Editing a minibinder against a SinI family restriction endonuclease

The target is a bacterial SinI family restriction endonuclease, or possibly one domain of it: MMKPLRANSSMFQTLVAFISANPGSARKFKSTAIDSQEYREKLERKFIEGRSPRAPEKPKTVPDSVVSIILEDYFGEKPSDIEEIKRTHLLAMAAENTVGDLLERYLASVLESHGWVWCSGSVTKSIDFIKHNPGQSPEWVCLQVKNRDNSENSSASAVRNGTNIEKWFRTFSRTGKTNWDKFPDISARNQLSESGFRNFVKNYIKAINSSASER

The starting binder has 92 residues: RRRFFRLRNRRFRRLLLYLILFFQYLQRFGGGDDDDDDDDFEFDFEDAFDFYLRFYGPYLDEEDIPEVRPLFRFLFNNNPDFRRLLRRFFRR

A model of the two together, with the target as the first chain:
Amino acid sequence: MMKPLRANSSMFQTLVAFISANPGSARKFKSTAIDSQEYREKLERKFIEGRSPRAPEKPKTVPDSVVSIILEDYFGEKPSDIEEIKRTHLLAMAAENTVGDLLERYLASVLESHGWVWCSGSVTKSIDFIKHNPGQSPEWVCLQVKNRDNSENSSASAVRNGTNIEKWFRTFSRTGKTNWDKFPDISARNQLSESGFRNFVKNYIKAINSSASER
Amino acid sequence: RRRFFRLRNRRFRRLLLYLILFFQYLQRFGGGDDDDDDDDFEFDFEDAFDFYLRFYGPYLDEEDIPEVRPLFRFLFNNNPDFRRLLRRFFRR
């Protein structure tokens, strides 16, 4: 079973320092000032919770029969195809969401020994990893990772935050080819690979299936 | 039926289908446990649209983005259930 990535106080202190230097990159809580003790406590909880192991969740509600009516009557789908379309789509979206999460976890398992901090818990806007280079220019290096090449949103997020973010994606959507040889941090690049990621995913799913079969 | 009109309708139907399926996903995995929580981050339209494009970006071409963005914005701005369900996925 894959062990969860653990936060330590040094990693969280780095995140707090980043937010202090770059408050536009911080996510906000309702009615809580970014420079307050309350914000720091909430942020730490999110940071720690975001590192906990997470199984893909089962659907929590029953299907809405009105969706089936729209698919059949407006889009012309046969009733026998509608339930398969809905099921296949839900499984694909659940899998895609899980792959994105596992990609970040895989990268963290390597990058955090190379001076990076994983911004777990969605604590920063459009930034997945930060690295502090004291006394250097730039002092902060920010990395956004994606499973697929979707650069338009990254550009919009960077403009919104006012922070330049280096972007990397794992796969080219049109060809399916991987992009590991272009990973931005050269010191970590040789420890990152498609085969390494695939093995990480297999081990994670195996552990989850062992737990899920106990129902 | 005109060929141009058919192609435009088919494209619009495809974009609408993706939004409906996305909303279904949110309902199936986000519904039923969305209590008001002081620990939840605020999120904005760009956060939500980034999440949508995680799934549908690979299936949209450059001409599709300007068409789907206003539809998504309308849903985001005018449907509180849509925003409530999305919040589930920004708690991570």

Binder helix 1 lies along the target's F75, H89, L90, M93 and A94 and ends against its E57 to P63 loop. An acidic binder loop meets target R27 to K30, R45 and K46, while helix 2 reaches target M93, N97, R148 and N153. All structures and binding outcomes here are predictions from modelled interfaces, not measurements. Each variant is built on the best design so far, called the parent.

It seems that F29W+F41D+E42D, placed in the starting binder, is unfavorable to predicted binding. In the parent, binder F29 rests against target P59, L90 and A94, binder F41 sits among target R27, F29, L43 and V123, and binder E42 pairs with the backbone of target K28. The variant cannot be placed reliably. Putting a charge in F41's partly nonpolar pocket is one plausible cause.

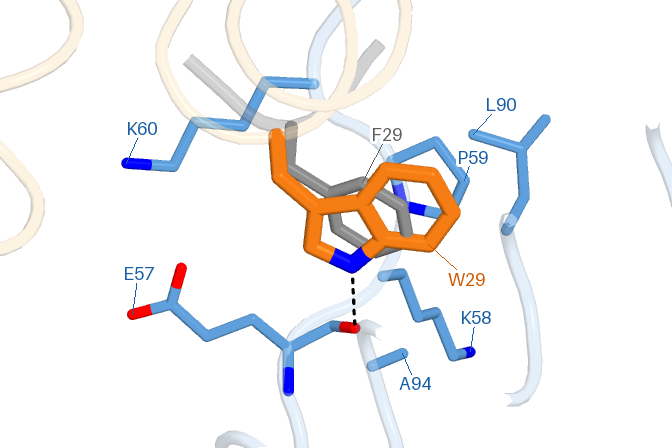
F29W near target P59, L90 and A94, with the old side chain gray, the new one orange and target residues blue. In every panel, a dashed line is a polar contact in that particular model; a bond that most other predictions lack is treated as absent in the text.

Introduced into the binder, R28V+D40E improves predicted affinity and becomes the parent. Near the end of helix 1, valine keeps arginine's contacts with target P59, P63 and L90, and its backbone now bonds to target T61 as well as K60. A compact nonpolar residue may suit this spot. In the loop, E40 gives up D40's salt bridge to target K46.

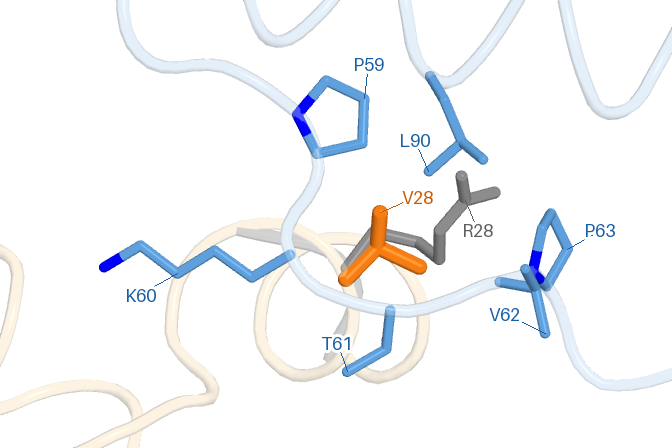
R28V beside target P59, K60, T61, P63 and L90.

Compared with the parent, the binder carrying D39E+R54A+P58Q shows essentially no change in predicted affinity, so the parent stays. Loop residue E39 keeps the salt bridge to target R45. On helix 2, A54 loses a hydrogen bond to target N97, while Q58 adds one to target R148. The gains and losses may cancel.

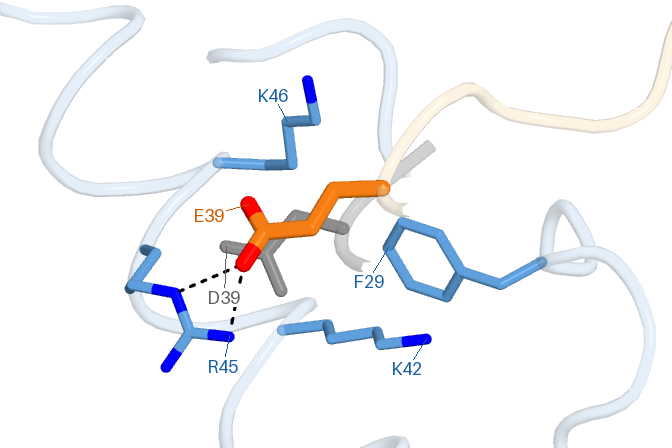
D39E near target K42, R45 and K46.

L21E+F22W+L53V appears unfavorable to modelled binding. On helix 1, E21 hydrogen-bonds to target H89, but W22 loses phenylalanine's contact with target M93. Binder position 53 is peripheral either way, though elsewhere helix 2 loses hydrogen bonds to target N97 and N153. These losses may outweigh the new bond.

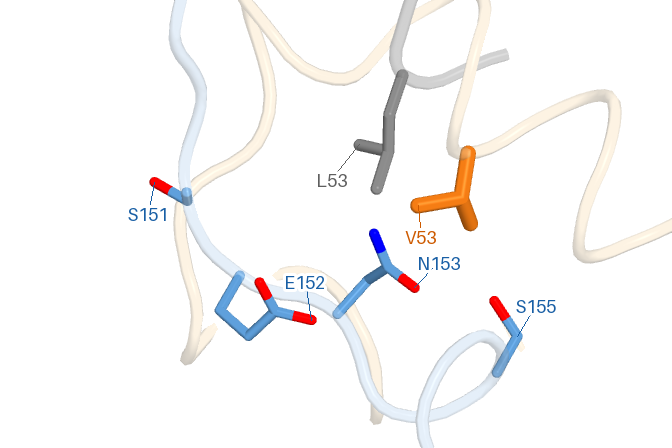
L53V near target E152, N153 and S155.

I20L+L21F+F41I gives a higher predicted affinity and is carried forward. Binder I20 has no stable partner, whereas L20 reaches target V67 and I70. Binder F21 keeps target H89 and adds L71 and I85. In the loop, I41 retains most of phenylalanine's contacts. Fuller hydrophobic packing along helix 1 is a likely explanation, though no edit is isolated.

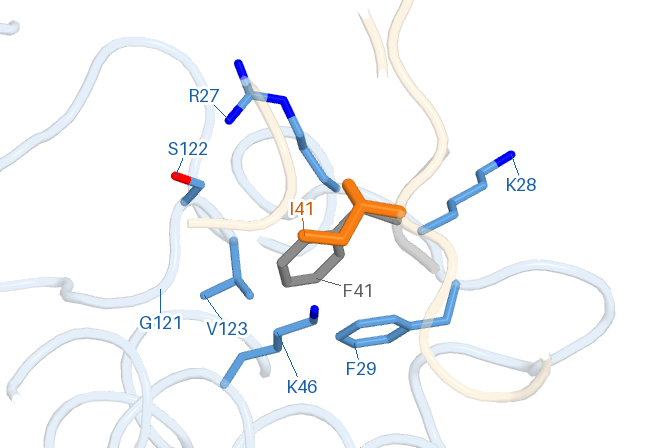
F41I among target R27, F29, K46, S122 and V123.

Against this new parent, L20K+V28I+D38N shows a large loss of predicted affinity. Binder K20 loses target V67 and only grazes I70, suggesting that charge suits this greasy patch poorly. Binder I28 touches more of the target loop than valine does, while N38 drops a backbone hydrogen bond to target K42.

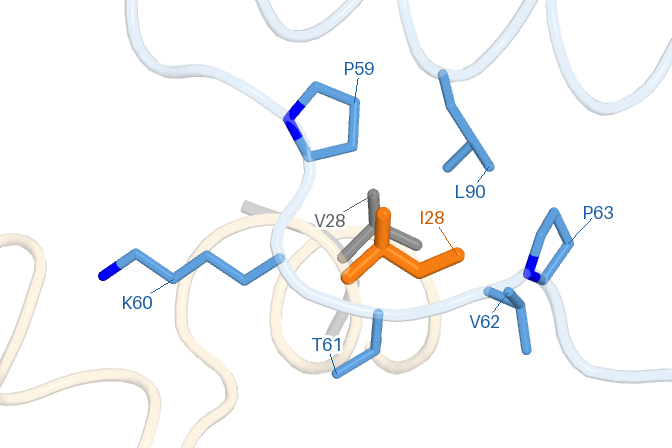
V28I against target P59 to P63 and L90.

It seems that F29M+F49H is unfavorable to predicted binding. At the end of helix 1, methionine keeps most of the ring's partners but loses target A94. On helix 2, H49 gains a hydrogen bond to target N153 as binder E46 loses one. That looks like a mere exchange, and a flexible chain may fill position 29 less well than a ring.

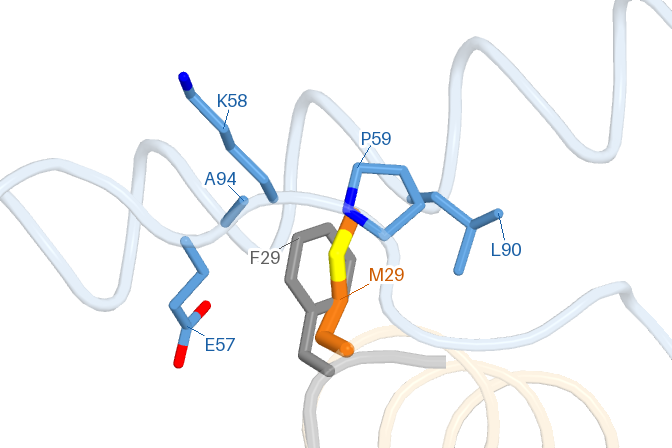
F29M near target E57, K58, P59, L90 and A94.

Introduced into the binder, R13K+R54K+Y56F improves computed affinity and makes the next parent. Both lysines keep the arginines' hydrogen bonds, K13 to the backbone of target Y74 and K54 to target N97, and K13 also touches target F75. Binder F56 stays on target M93 but, lacking the hydroxyl, releases target H89, which now bonds to binder Q24. Binder L16 also meets target Y74 and F75, so helix 1 may be better seated.

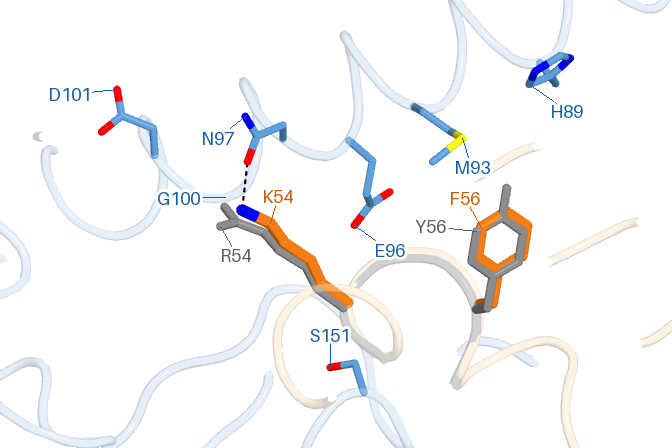
R54K and Y56F near target H89, M93, E96 and N97.

Compared with the parent, G31S+F49L+F55E shows a steep fall in predicted affinity, with no dependable bound arrangement. Binder G31 and F49 only brush the target in the parent, but F55 on helix 2 covers target M93, E96 and N97. Replacing that ring with an acid next to target E96 is the likeliest problem.

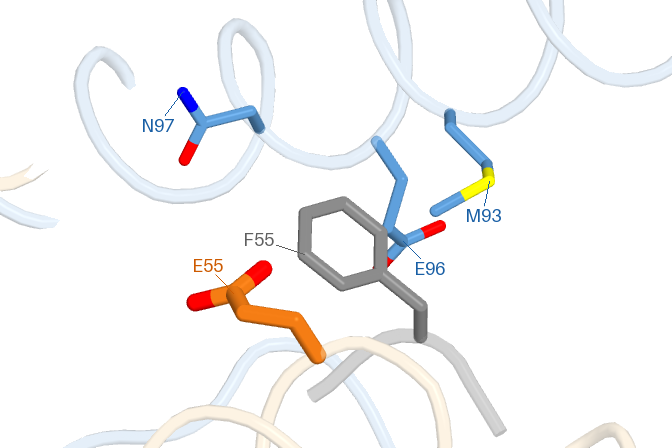
F55E laid onto the parent's pose, with target M93, E96 and N97.

Y25M+E46Y+G57Q appears strongly unfavorable to modelled binding, and its placement is uncertain. In the parent, Y25 on helix 1 hydrogen-bonds to target E57 and N97 while lying on M93 and A94, and E46 on helix 2 bonds to target N153. Methionine cannot replace the hydroxyl's bonds, and extra bulk at binder positions 46 and 57 may add to the cost.

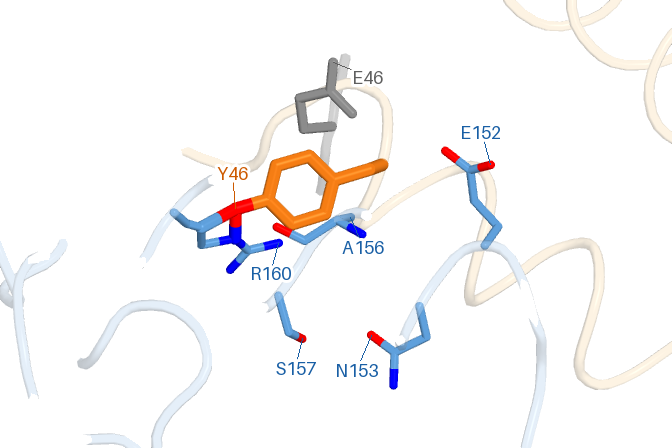
E46Y near target N153, A156 and R160.

F22N+D36E+F56S+R88Y gives a severely compromised predicted affinity and no trustworthy complex. In the parent, binder F56 rests on target M93 and binder F22 grazes it. Small polar replacements would plausibly uncover that methionine, although the loop edit D36E and the helix 4 edit R88Y cannot be excluded.

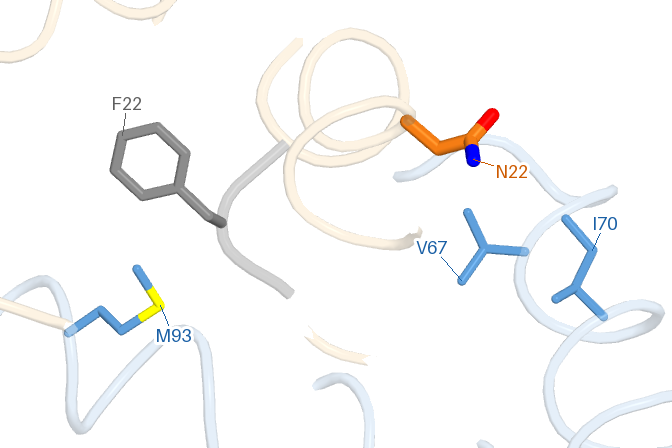
F22N laid onto the parent's pose, with target V67, I70 and M93.

Relative to the parent, E40K+E42K+D44Q+K54R shows a large loss of expected affinity, and its position on the target is unresolved. Binder E40 and E42 normally pair with the backbone of target K30 and K28, so lysines here probably face repulsion. Arginine at binder position 54 is a less likely cause, since earlier parents carry it.

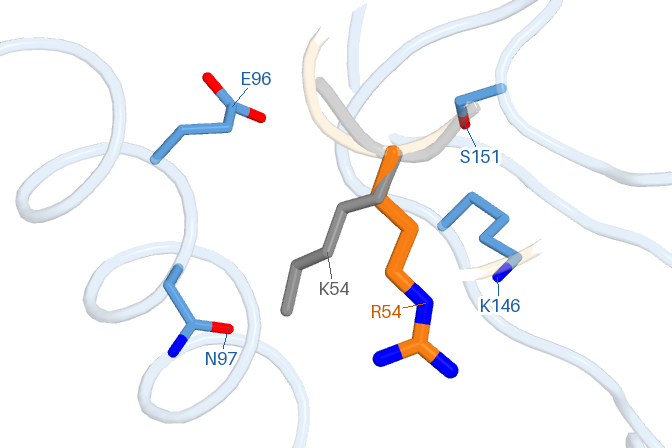
K54R laid onto the parent's pose, with target E96, N97 and K146.

It seems that E42Q+F51L+F89L is unfavorable to predicted binding. Binder Q42 keeps the backbone bond to target K28 but offers no negative charge to that lysine or target K30. Binder Q24 also loses target H89. The two replaced phenylalanines hardly meet the target, so contacts say little about their role.

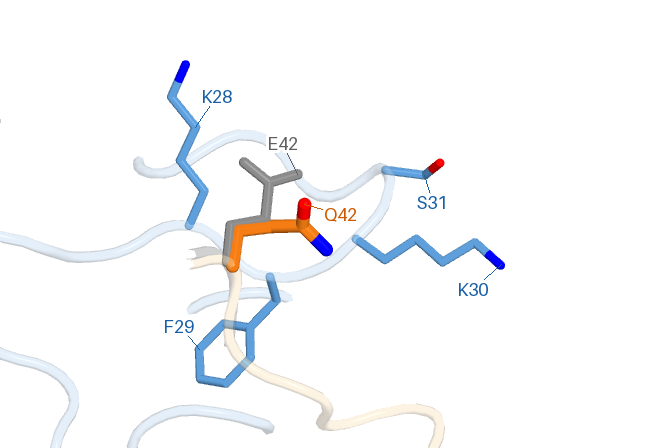
E42Q beside target K28, F29 and K30.

Introduced into the binder, L20M+D50Y+F55H sharply lowers computed affinity, and the binder shifts. Binder Y50 loses aspartate's salt bridge to target K146 and its bond to the backbone of target N153. Binder H55 leaves target M93, E96 and N97 for G100, and binder M20 trades target V67 and L71 for I70. New salt bridges from binder K54 to target E104 and D128 apparently do not compensate.

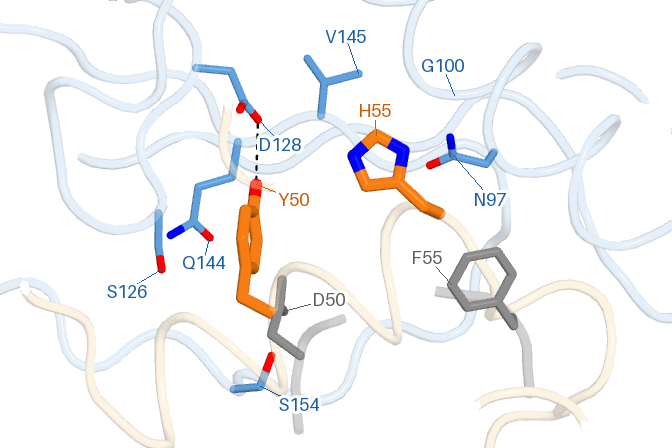
D50Y and F55H near target N97, G100, S126 and Q144.

Compared with the parent, G31A+D36G+P58Q shows a loss of predicted affinity. Binder Q58 again hydrogen-bonds to target R148, but binder Q24 and E46 lose their bonds to target H89 and N153. Both edited loop positions have little contact with the target, so any effect there may come through loop shape.

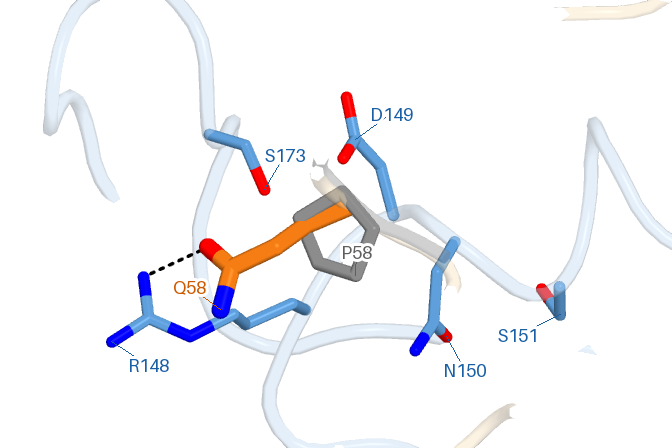
P58Q near target R148, D149 and N150.

L17K+Q24E+F29Y+D34E, placed in the parent, appears favorable to predicted binding and is kept. Binder K17 still lies on target F75 and adds a salt bridge to target E77. Binder E24 keeps the hydrogen bond to target H89 and adds a salt bridge to target K86. Binder Y29 retains all of phenylalanine's contacts, and position 34 remains without a stable partner. The new charge pairs are the most plausible source of the gain.

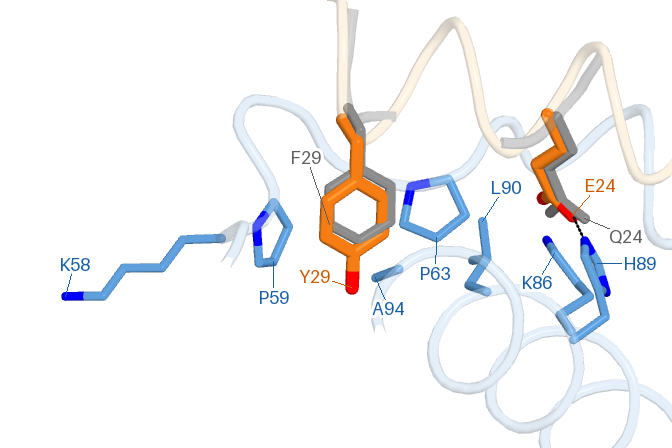
F29Y and Q24E near target P59, K86, H89, L90 and A94.

That variant is the best overall and is predicted to bind far better than the start, with a confidently modelled interface. It carries R13K+L17K+I20L+L21F+Q24E+R28V+F29Y+D34E+D40E+F41I+R54K+Y56F.

Its sequence is: RRRFFRLRNRRFKRLLKYLLFFFEYLQVYGGGDEDDDDDEIEFDFEDAFDFYLKFFGPYLDEEDIPEVRPLFRFLFNNNPDFRRLLRRFFRR

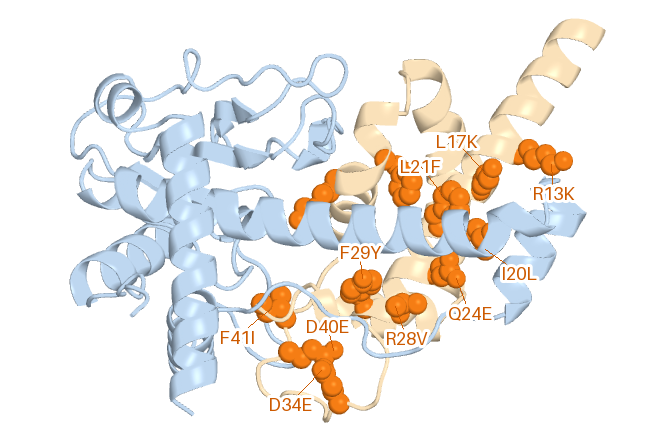
The final complex, with the target pale blue, the binder pale orange and side chains that differ from the start as orange spheres.

Since the edits come in groups, preferences at single positions are inferences. On helix 1, the predictions favor leucine at 20 and phenylalanine at 21 against target V67, I70, L71 and I85, and tyrosine at 25 bridging target E57 and N97. Beside target P59 they favor valine at 28 and phenylalanine or tyrosine at 29. Charges suit positions with a partner, such as lysine at 17 for target E77 and glutamate at 24 for target K86.

In the binder loop, they favor acids facing the target's basic residues, with backbone pairing at 40 and 42 around a hydrophobic side chain at 41. On helix 2, they favor E46 and D50 toward target N153 and K146, a hydrogen-bond donor at 54 for target N97, and phenylalanines at 55 and 56 over target M93. They disfavor charge at binder positions 20, 21 and 41, polar replacements for the rings at 55 and 56, lysines in the acidic loop, and new hydrogen bonds gained at the cost of established contacts.